# Fitting a nanobody to an exposed strand of allophanate hydrolase

This site on allophanate hydrolase asks a binder to cover a greasy surface while satisfying the polar groups around it. The target's F83, I85 and F95 sit on strands, with M66 and L74 on helices nearby. Among and around them lie backbone groups and the charges of R70, E82, R100 and R101, all costly to strip of water without supplying a partner.

The binder is a 119-residue nanobody. Every structure and outcome here is a model's prediction, and none has been checked by experiment. Residues are numbered sequentially along each chain, not by an antibody scheme.

Target sequence: MAHMFLNGQAMEGGPFHHHLQGAPLVQKTRTAPGYRFFSIRETCPGLLPDTSVDTVIEGEVYDVPMEVLRDELLPTEPAELEFGIIKLDDGSACFSMILRRGELERDLHKEITEFGGWRTYLKALGREA

Starting nanobody: QVQLVESGGGLVQAGGSLRLSCAASGITFSRVAMGWYRQAPGKERELVAGINSDGSYTYYADSVKGRFTISRDNAKNTVYLQMNSLKPEDTAVYYCAAFPSMGMPEDYWGQGTQVTVSS

Predicted complex (target, then binder):
Amino acid sequence: MAHMFLNGQAMEGGPFHHHLQGAPLVQKTRTAPGYRFFSIRETCPGLLPDTSVDTVIEGEVYDVPMEVLRDELLPTEPAELEFGIIKLDDGSACFSMILRRGELERDLHKEITEFGGWRTYLKALGREA
Amino acid sequence: QVQLVESGGGLVQAGGSLRLSCAASGITFSRVAMGWYRQAPGKERELVAGINSDGSYTYYADSVKGRFTISRDNAKNTVYLQMNSLKPEDTAVYYCAAFPSMGMPEDYWGQGTQVTVSS
């Protein structure tokens, strides 16, 4: 089992939520300060640790079996993301997919940090999460 | 196939230092995030430190923050844990781990190296 922080398409109500195979929601929360947020080709978000900022990003923590992570979640993740570890606002560690830093140099991703979360971003675009 | 081999453990006095190494083979090391876990007798395994694939982001448990430093050398397929100002409560078996990725969907663990800190 792994606590996974989800911040995009697999969150509750999202189009990939079913890939969790019913894994229980642990909490709705946010990152610790120090995370930026990007739209990857307008298809999914990417979380980027950055100690130069104090912004937080909203998301959901699920208790995911490793076989669900392996067989359902990881295959849906884009190549721009890697499996990593983040800090939540309560100081605890949590797994999450994070944007590979080299992707910033490709200038293909819109920074959406100011929205503080994927749902808020989609609502600003006139879409639902 | 995938092998993670820890070294550098041992007996040390409180306040001392140790440097753990973990040599990896059978993986595309430069694309995989790495971590160090520890397990004291009768306790659950806890994540101590983590590092992303290119080393630009690190994580530390609060209990070791400021005392331990994780680093990696992708040219040598090796991840390190520098442990300074060691305390008796740091006594544990330390495990190197490779986190799941697209080409390696399961996590992998080393055999562990014992660290014993005497008072």
């Amino acid at each position: 089992m792994a606590h996974m922080f989800l911040n995009g398409q697999a969150m509750e109500g999202g189009p990939f939520h079913h890939h969790l195979q019913g894994a229980p929601l642990v909490q709705k929360t946010r990152t610790a300060p120090g995370y930026r947020f990007f739209s990857i080709r307008e298809t999914c978000p990417g979380l980027l640790p950055d100690t130069s900022v104090d912004t937080v990003i909203e998301g959901e923590v699920y208790d995911v079996p490793m076989e669900v992570l392996r067989d359902e979640l990881l295959p849906t993740e884009p190549a721009e993301l890697e499996f990593g570890i983040i800090k939540l606002d309560d100081g605890s560690a949590c797994f999450s997919m994070i944007l590979r830093r080299g992707e910033l140099e490709r200038d293909l991703h819109k920074e959406i940090t100011e929205f503080g979360g994927w749902r808020t971003y989609l609502k600003a675009l006139g879409r639902e999460a | 196939q995938v092998q993670l081999v820890e070294s550098g453990g041992g007996l040390v006095q409180a306040g001392g230092s140790l440097r753990l190494s973990c040599a990896a083979s059978g993986i595309t090391f430069s694309r995989v995030a790495m971590g160090w876990y520890r397990q004291a007798p009768g306790k659950e395994r806890e994540l101590v430190a983590g590092i992303n694939s290119d080393g630009s982001y690190t994580y530390y448990a609060d209990s070791v923050k400021g005392r331990f430093t994780i680093s990696r050398d992708n040219a040598k397929n090796t991840v390190y844990l520098q442990m300074n100002s060691l305390k008796p409560e740091d006594t544990a078996v330390y495990y190197c781990a490779a986190f799941p990725s697209m080409g390696m969907p399961e996590d992998y663990w080393g055999q562990g190296t014992q660290v014993t800190v005497s008072s």

At the start, the binder's CDR2 runs alongside the target's E82–I85 stretch, with N52 and S53 hydrogen-bonding to target E82. From CDR3, F99 and P100 rest on target F83. Each trial mutates the running best, initially this starting design.

## Trial 1: F99V

The binder is altered by F99V in CDR3, and its predicted grip on the target loosens. The phenylalanine lies across target F83, I85 and F95, whereas the valine variant cannot be placed with confidence. Valine is also hydrophobic, but probably too short to span this patch. F99 stays.

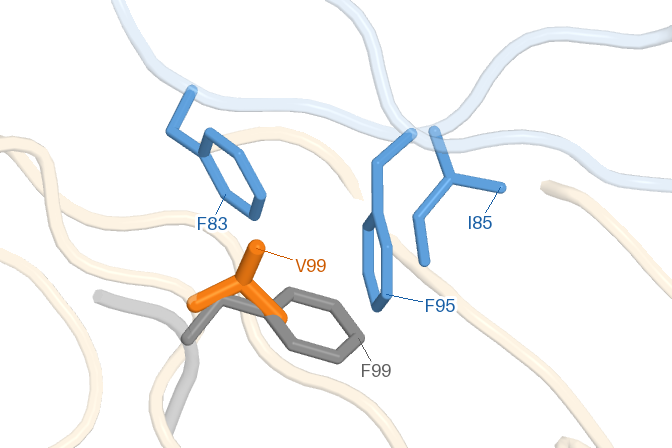
F99V beside target F83, I85 and F95, with the old side chain gray, the new one orange and target residues blue. These views use one predicted model apiece and draw its polar contacts as dashes; the discussion ignores those that don't recur across predictions.

## Trial 2: Y57G

One would expect the Y57G variant, changed in CDR2, to bind far more tightly than the running best. The tyrosine leans on target P49 and hydrogen-bonds to the backbone of I85, while glycine only grazes I85. The gain appears at the binder's N52, which takes over the bond to that backbone and settles against target G84 and I85. Removing the ring plausibly lets the loop sit closer to the strand. Y57G is carried forward.

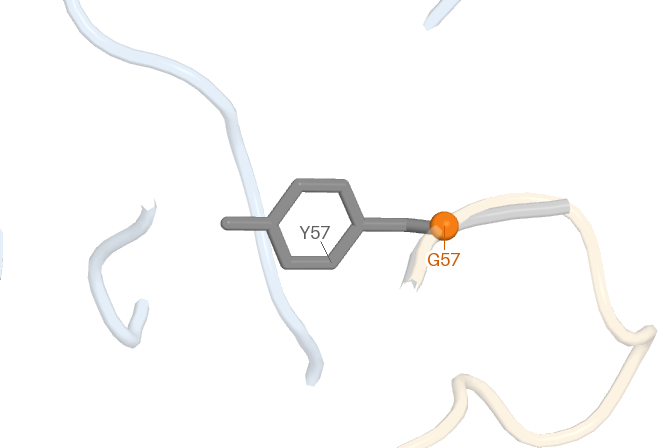
Y57G, with the old binder laid onto the new pose and no target residue near enough to draw.

## Trial 3: D54G and Y59F

Together, the CDR2 mutations D54G and Y59F seem to hurt predicted binding badly. In the running best, D54 forms a salt bridge with target R101, and Y59 covers target I85 and A93. With the carboxylate and the hydroxyl both gone, no reliable pose emerges. This trial cannot divide the blame, and neither mutation is kept.

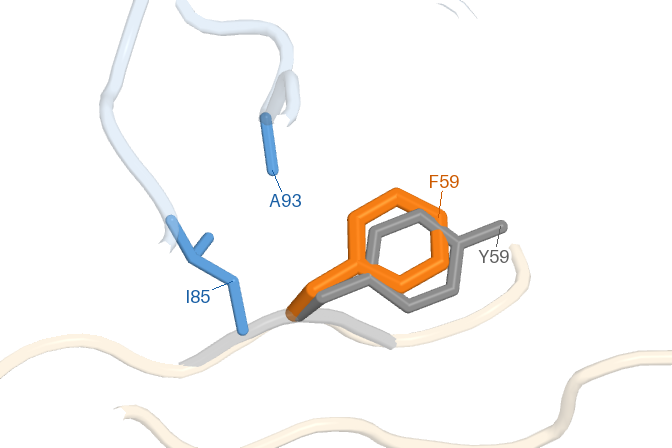
Y59F with target I85 and A93, the variant laid onto the earlier pose.

## Trial 4: M104D

CDR3 is altered by M104D, and the modelled grip slackens. The methionine lies against target R70. An aspartate might be expected to pair with that arginine, but it finds no lasting contact, although the binder's M102 picks up target L74. Opposite charges need suitable geometry, which the shorter side chain apparently lacks. M104 stays.

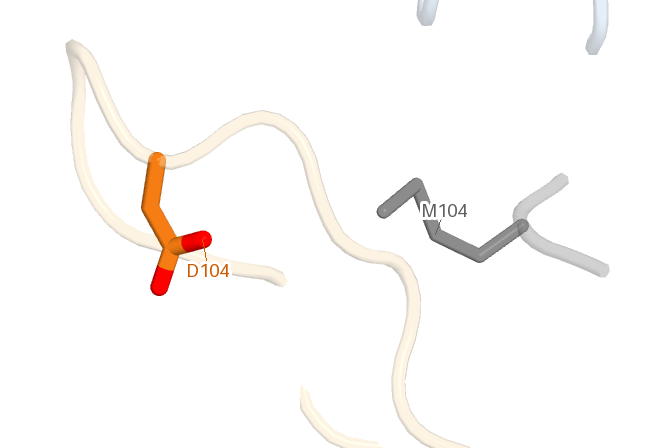
M104D, with the old binder laid onto the new pose and no target residue within drawing range.

## Trial 5: D54N

The D54N variant, in CDR2, is expected to bind more weakly than the running best. Asparagine has nearly the shape of aspartate but no charge, and the salt bridge to target R101 fades to a glancing contact. The binder's M104 also leaves target R70. The charge at position 54 therefore seems to matter, and D54 is retained.

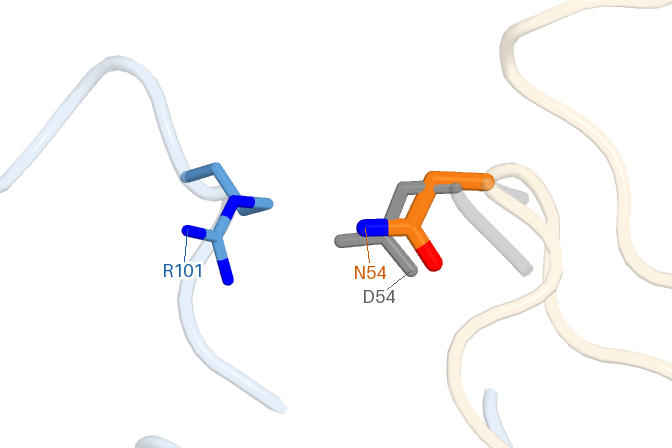
D54N beside target R101.

## Trial 6: Y59F

On its own, the Y59F change in CDR2 seems to hurt predicted binding. Phenylalanine covers target I85 and A93 just as tyrosine does. Farther off, the binder's M102 gains target P78 and A79, while M104 loses R70. The local contacts do not explain the setback, though it is milder than when D54G comes too. The mutation is dropped.

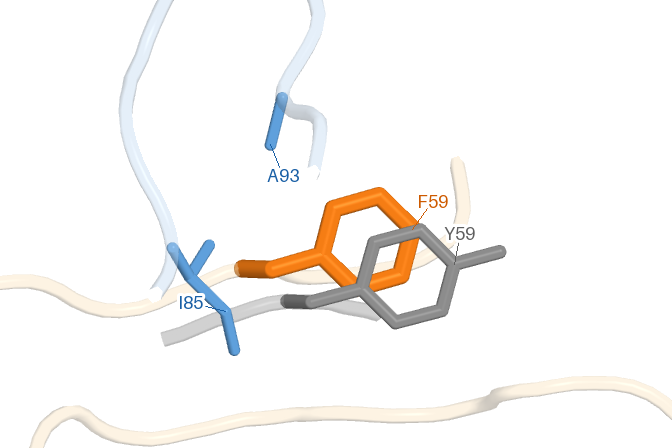
Y59F against target I85 and A93.

## Trial 7: A33P

CDR1 is altered by A33P, and the computed grip weakens greatly. Alanine only brushes target F83, whereas proline presses on F83 and G84, so added contact is no guarantee of a better design. Proline restricts the backbone and removes an amide hydrogen, which may disturb the binder's own structure here. A33 stays.

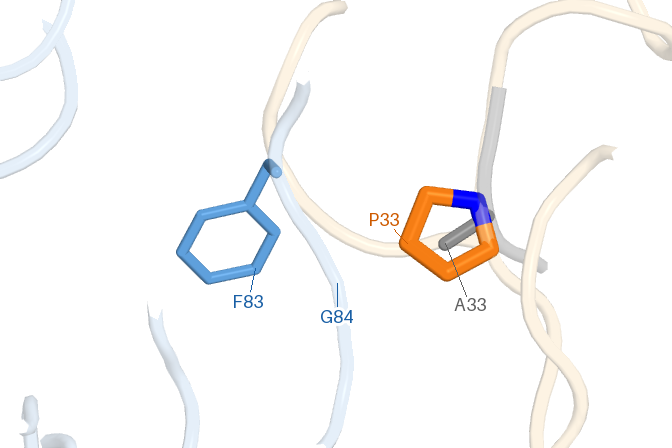
A33P next to target F83 and G84.

## Trial 8: M102N and M104D

One would expect the CDR3 variant carrying M102N and M104D to bind about as tightly as the running best. M102 rests on target M66, while the asparagine skims L74, P75, E77, P78 and A79. D104 again has no steady partner in place of target R70. The pose shifts, and the binder's Y59 reaches target F95. Since M104D alone is a setback, M102N appears to compensate, perhaps through that shift. The pair is not adopted.

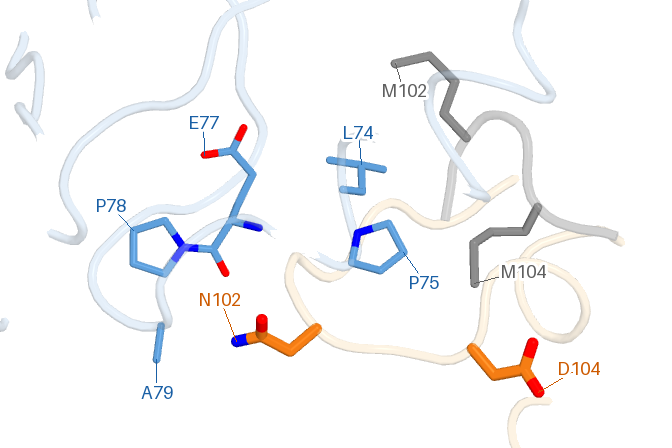
M102N and M104D with target L74, P75, E77, P78 and A79, the old binder laid onto the new pose.

## Trial 9: D54Q

The D54Q change in CDR2 seems to hurt predicted binding severely. Aspartate's salt bridge to target R101 is forfeited, and the model finds no convincing placement for the variant. Both amides tried here lack the charge, and glutamine's extra length may be a further misfit. D54 remains.

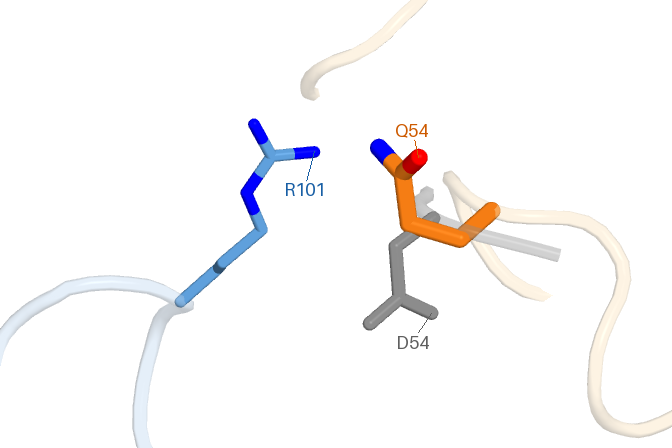
D54Q with target R101.

## Trial 10: Y59M

CDR2 is altered by Y59M, and the predicted grip tightens. Methionine keeps the tyrosine's contacts with target I85 and A93 and extends them to C94 and F95. Because phenylalanine does worse than tyrosine, simply shedding the hydroxyl is an unlikely explanation. More probably, a flexible chain follows this strand surface better than either rigid ring. Y59M joins the running best.

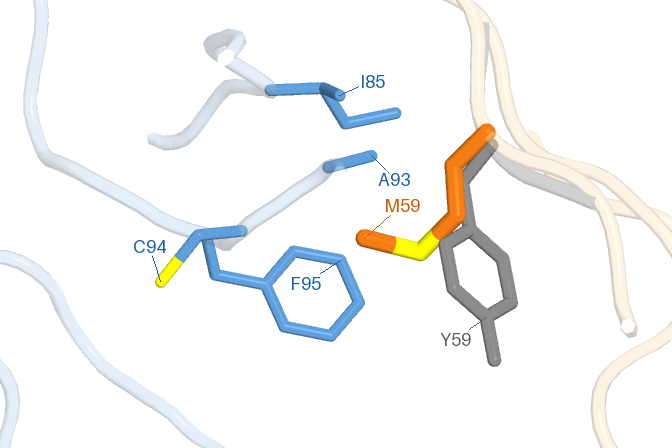
Y59M against target I85, A93, C94 and F95.

## Trial 11: P100K

Compared with the running best, the CDR3 variant P100K is expected to bind more weakly. Proline nestles against target L74 and F83, while lysine makes no consistent contact. The pose moves, and the binder's M102 comes off target M66. A mobile, charged chain is probably a poor substitute for a compact ring that both covers hydrophobic surface and stiffens the loop. P100 stays.

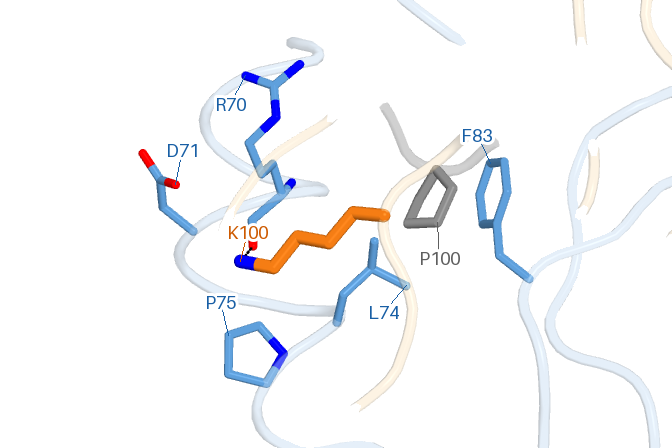
P100K near target R70, D71, L74, P75 and F83.

## Trial 12: G50Y and N52G

The combined G50Y and N52G change in CDR2 seems to do great harm to predicted binding. G50 sits just within reach of target I85, while N52 lies on G84 and I85 and hydrogen-bonds to the I85 backbone. The variant has no trustworthy pose. Crowding by the tyrosine, loss of the asparagine's bond, or both could be responsible. Neither mutation is kept.

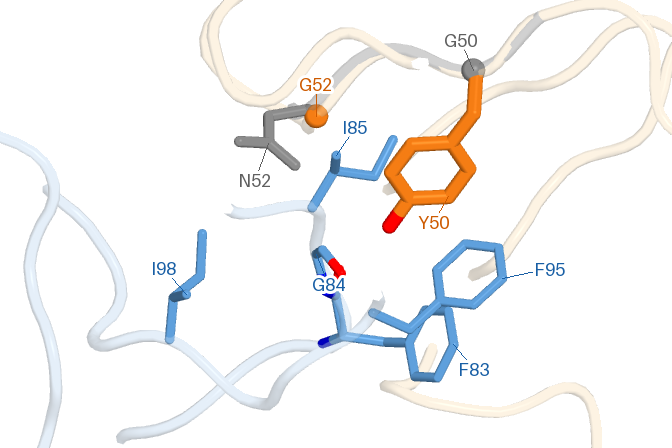
G50Y and N52G with target F83, G84, I85, F95 and I98, the variant laid onto the earlier pose.

## Trial 13: S101Y and M102R

CDR3 is altered by S101Y and M102R, and the modelled grip grows firmer. The serine has no stable contact, and the tyrosine only brushes target L74. M102 lies on target M66, F83 and F95, whereas the arginine hydrogen-bonds to the backbone of E77 and rests on A79. Arginine's long chain and hydrogen-bond donors suit such an exposed loop.

Elsewhere, the binder's P100 gains target M66 and R70, and its D107 forms a salt bridge with R70. The benefit may come from this wider rearrangement, and neither mutation can be credited alone. Both are carried forward.

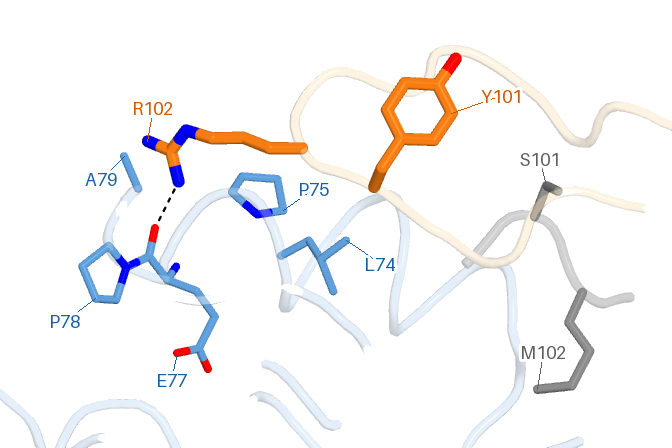
S101Y and M102R with target L74, P75, E77, P78 and A79, the old binder laid onto the new pose.

## Trial 14: N52R and Y101L

One would expect the variant with N52R in CDR2 and Y101L in CDR3 to bind far more weakly than the running best. N52 fits against target G84 and I85 with its backbone hydrogen bond, while Y101 merely grazes target L74. After the mutations, no pose is dependable. An oversized arginine against the strand is the natural suspect, but the leucine's effect is not separated from it. Both are discarded.

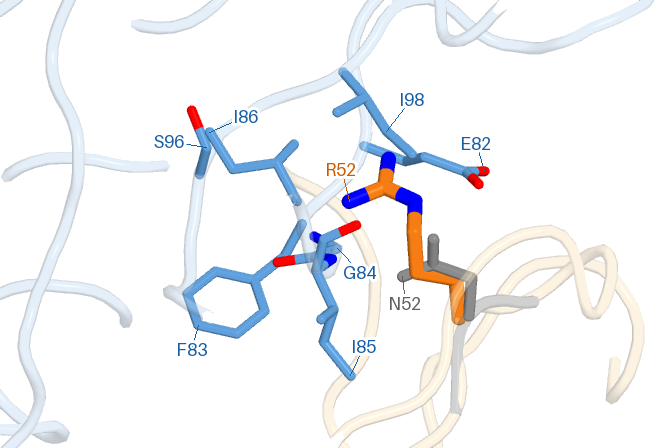
N52R with target E82, F83, G84, I85, I86, S96 and I98, the variant laid onto the earlier pose.

## Trial 15: S56M

The S56M change in CDR2 seems to do next to nothing to predicted binding. Serine has only marginal contact with target P49 and R101, and methionine holds on to neither. The position appears peripheral, so the added hydrophobic bulk goes unused. The running best keeps S56.

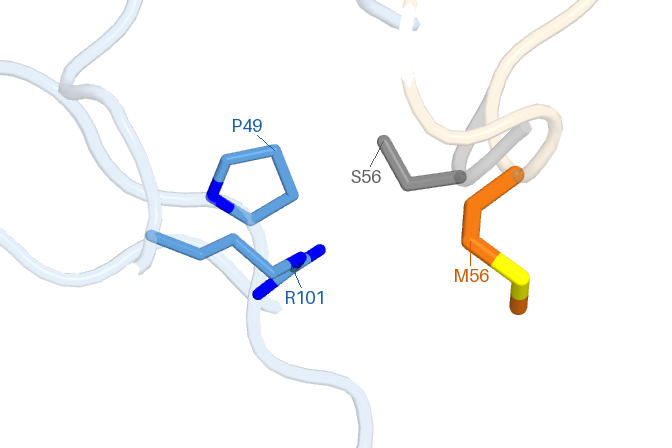
S56M near target P49 and R101.

## Trial 16: F99T

CDR3 is altered by F99T, and the predicted grip loosens sharply. In the running best, the phenylalanine spans target M66, F83 and F95, but threonine holds only F83. As with valine, a short branched side chain seems unable to fill the space occupied by the ring. F99 stays.

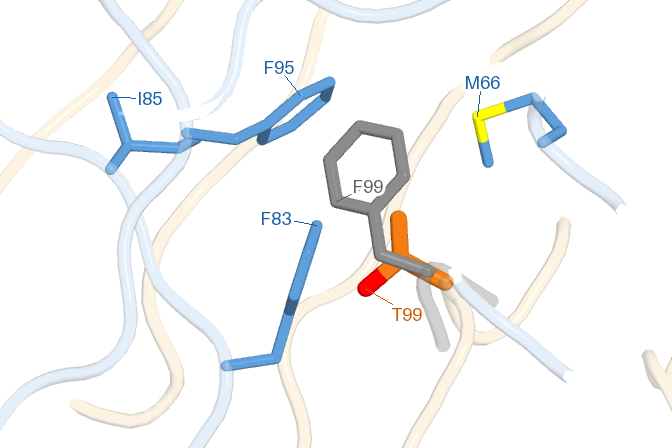
F99T with target M66, F83, I85 and F95.

## The resulting design

The overall best is the design from trial 13, carrying Y57G, Y59M, S101Y and M102R. It is predicted to bind far better than the starting nanobody, and its interface is modelled with confidence.

Final nanobody: QVQLVESGGGLVQAGGSLRLSCAASGITFSRVAMGWYRQAPGKERELVAGINSDGSGTMYADSVKGRFTISRDNAKNTVYLQMNSLKPEDTAVYYCAAFPYRGMPEDYWGQGTQVTVSS

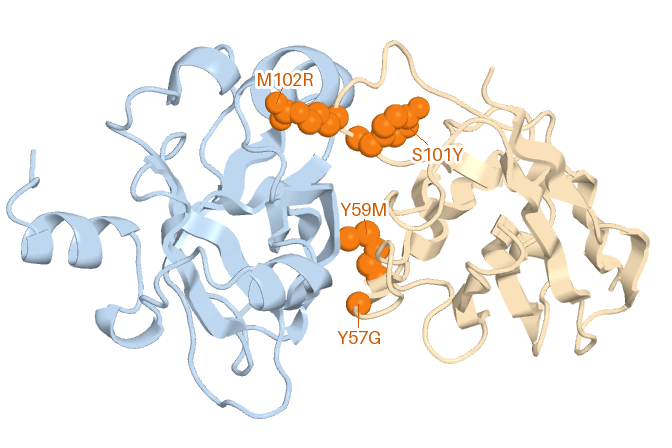
The whole final complex, with the target pale blue, the binder pale orange and side chains that differ from the start as orange spheres.

## What this target wants from a binder

The predictions favor a hydrophobic center with carefully placed polar groups around it. On the binder, that means a large aromatic F99 over target M66, F83 and F95, a compact P100 beside it, and a flexible M59 along target I85 and A93–F95.

In CDR2, they favor glycine at 57, which seems to let N52 reach the target's I85 backbone, and a negative charge at 54 facing target R101. In CDR3, they favor Y101 and R102 as a pair, with the arginine reaching the target's E77 backbone. Target R70 is met by the binder's M104 and D107.

They argue against short side chains at binder position 99, neutral amides at 54, proline at 33, phenylalanine at 59, lysine at 100 and aspartate alone at 104. Positions 50 and 52 are best left as they are, although they are only mutated in combinations, and methionine at 56 offers no predicted gain.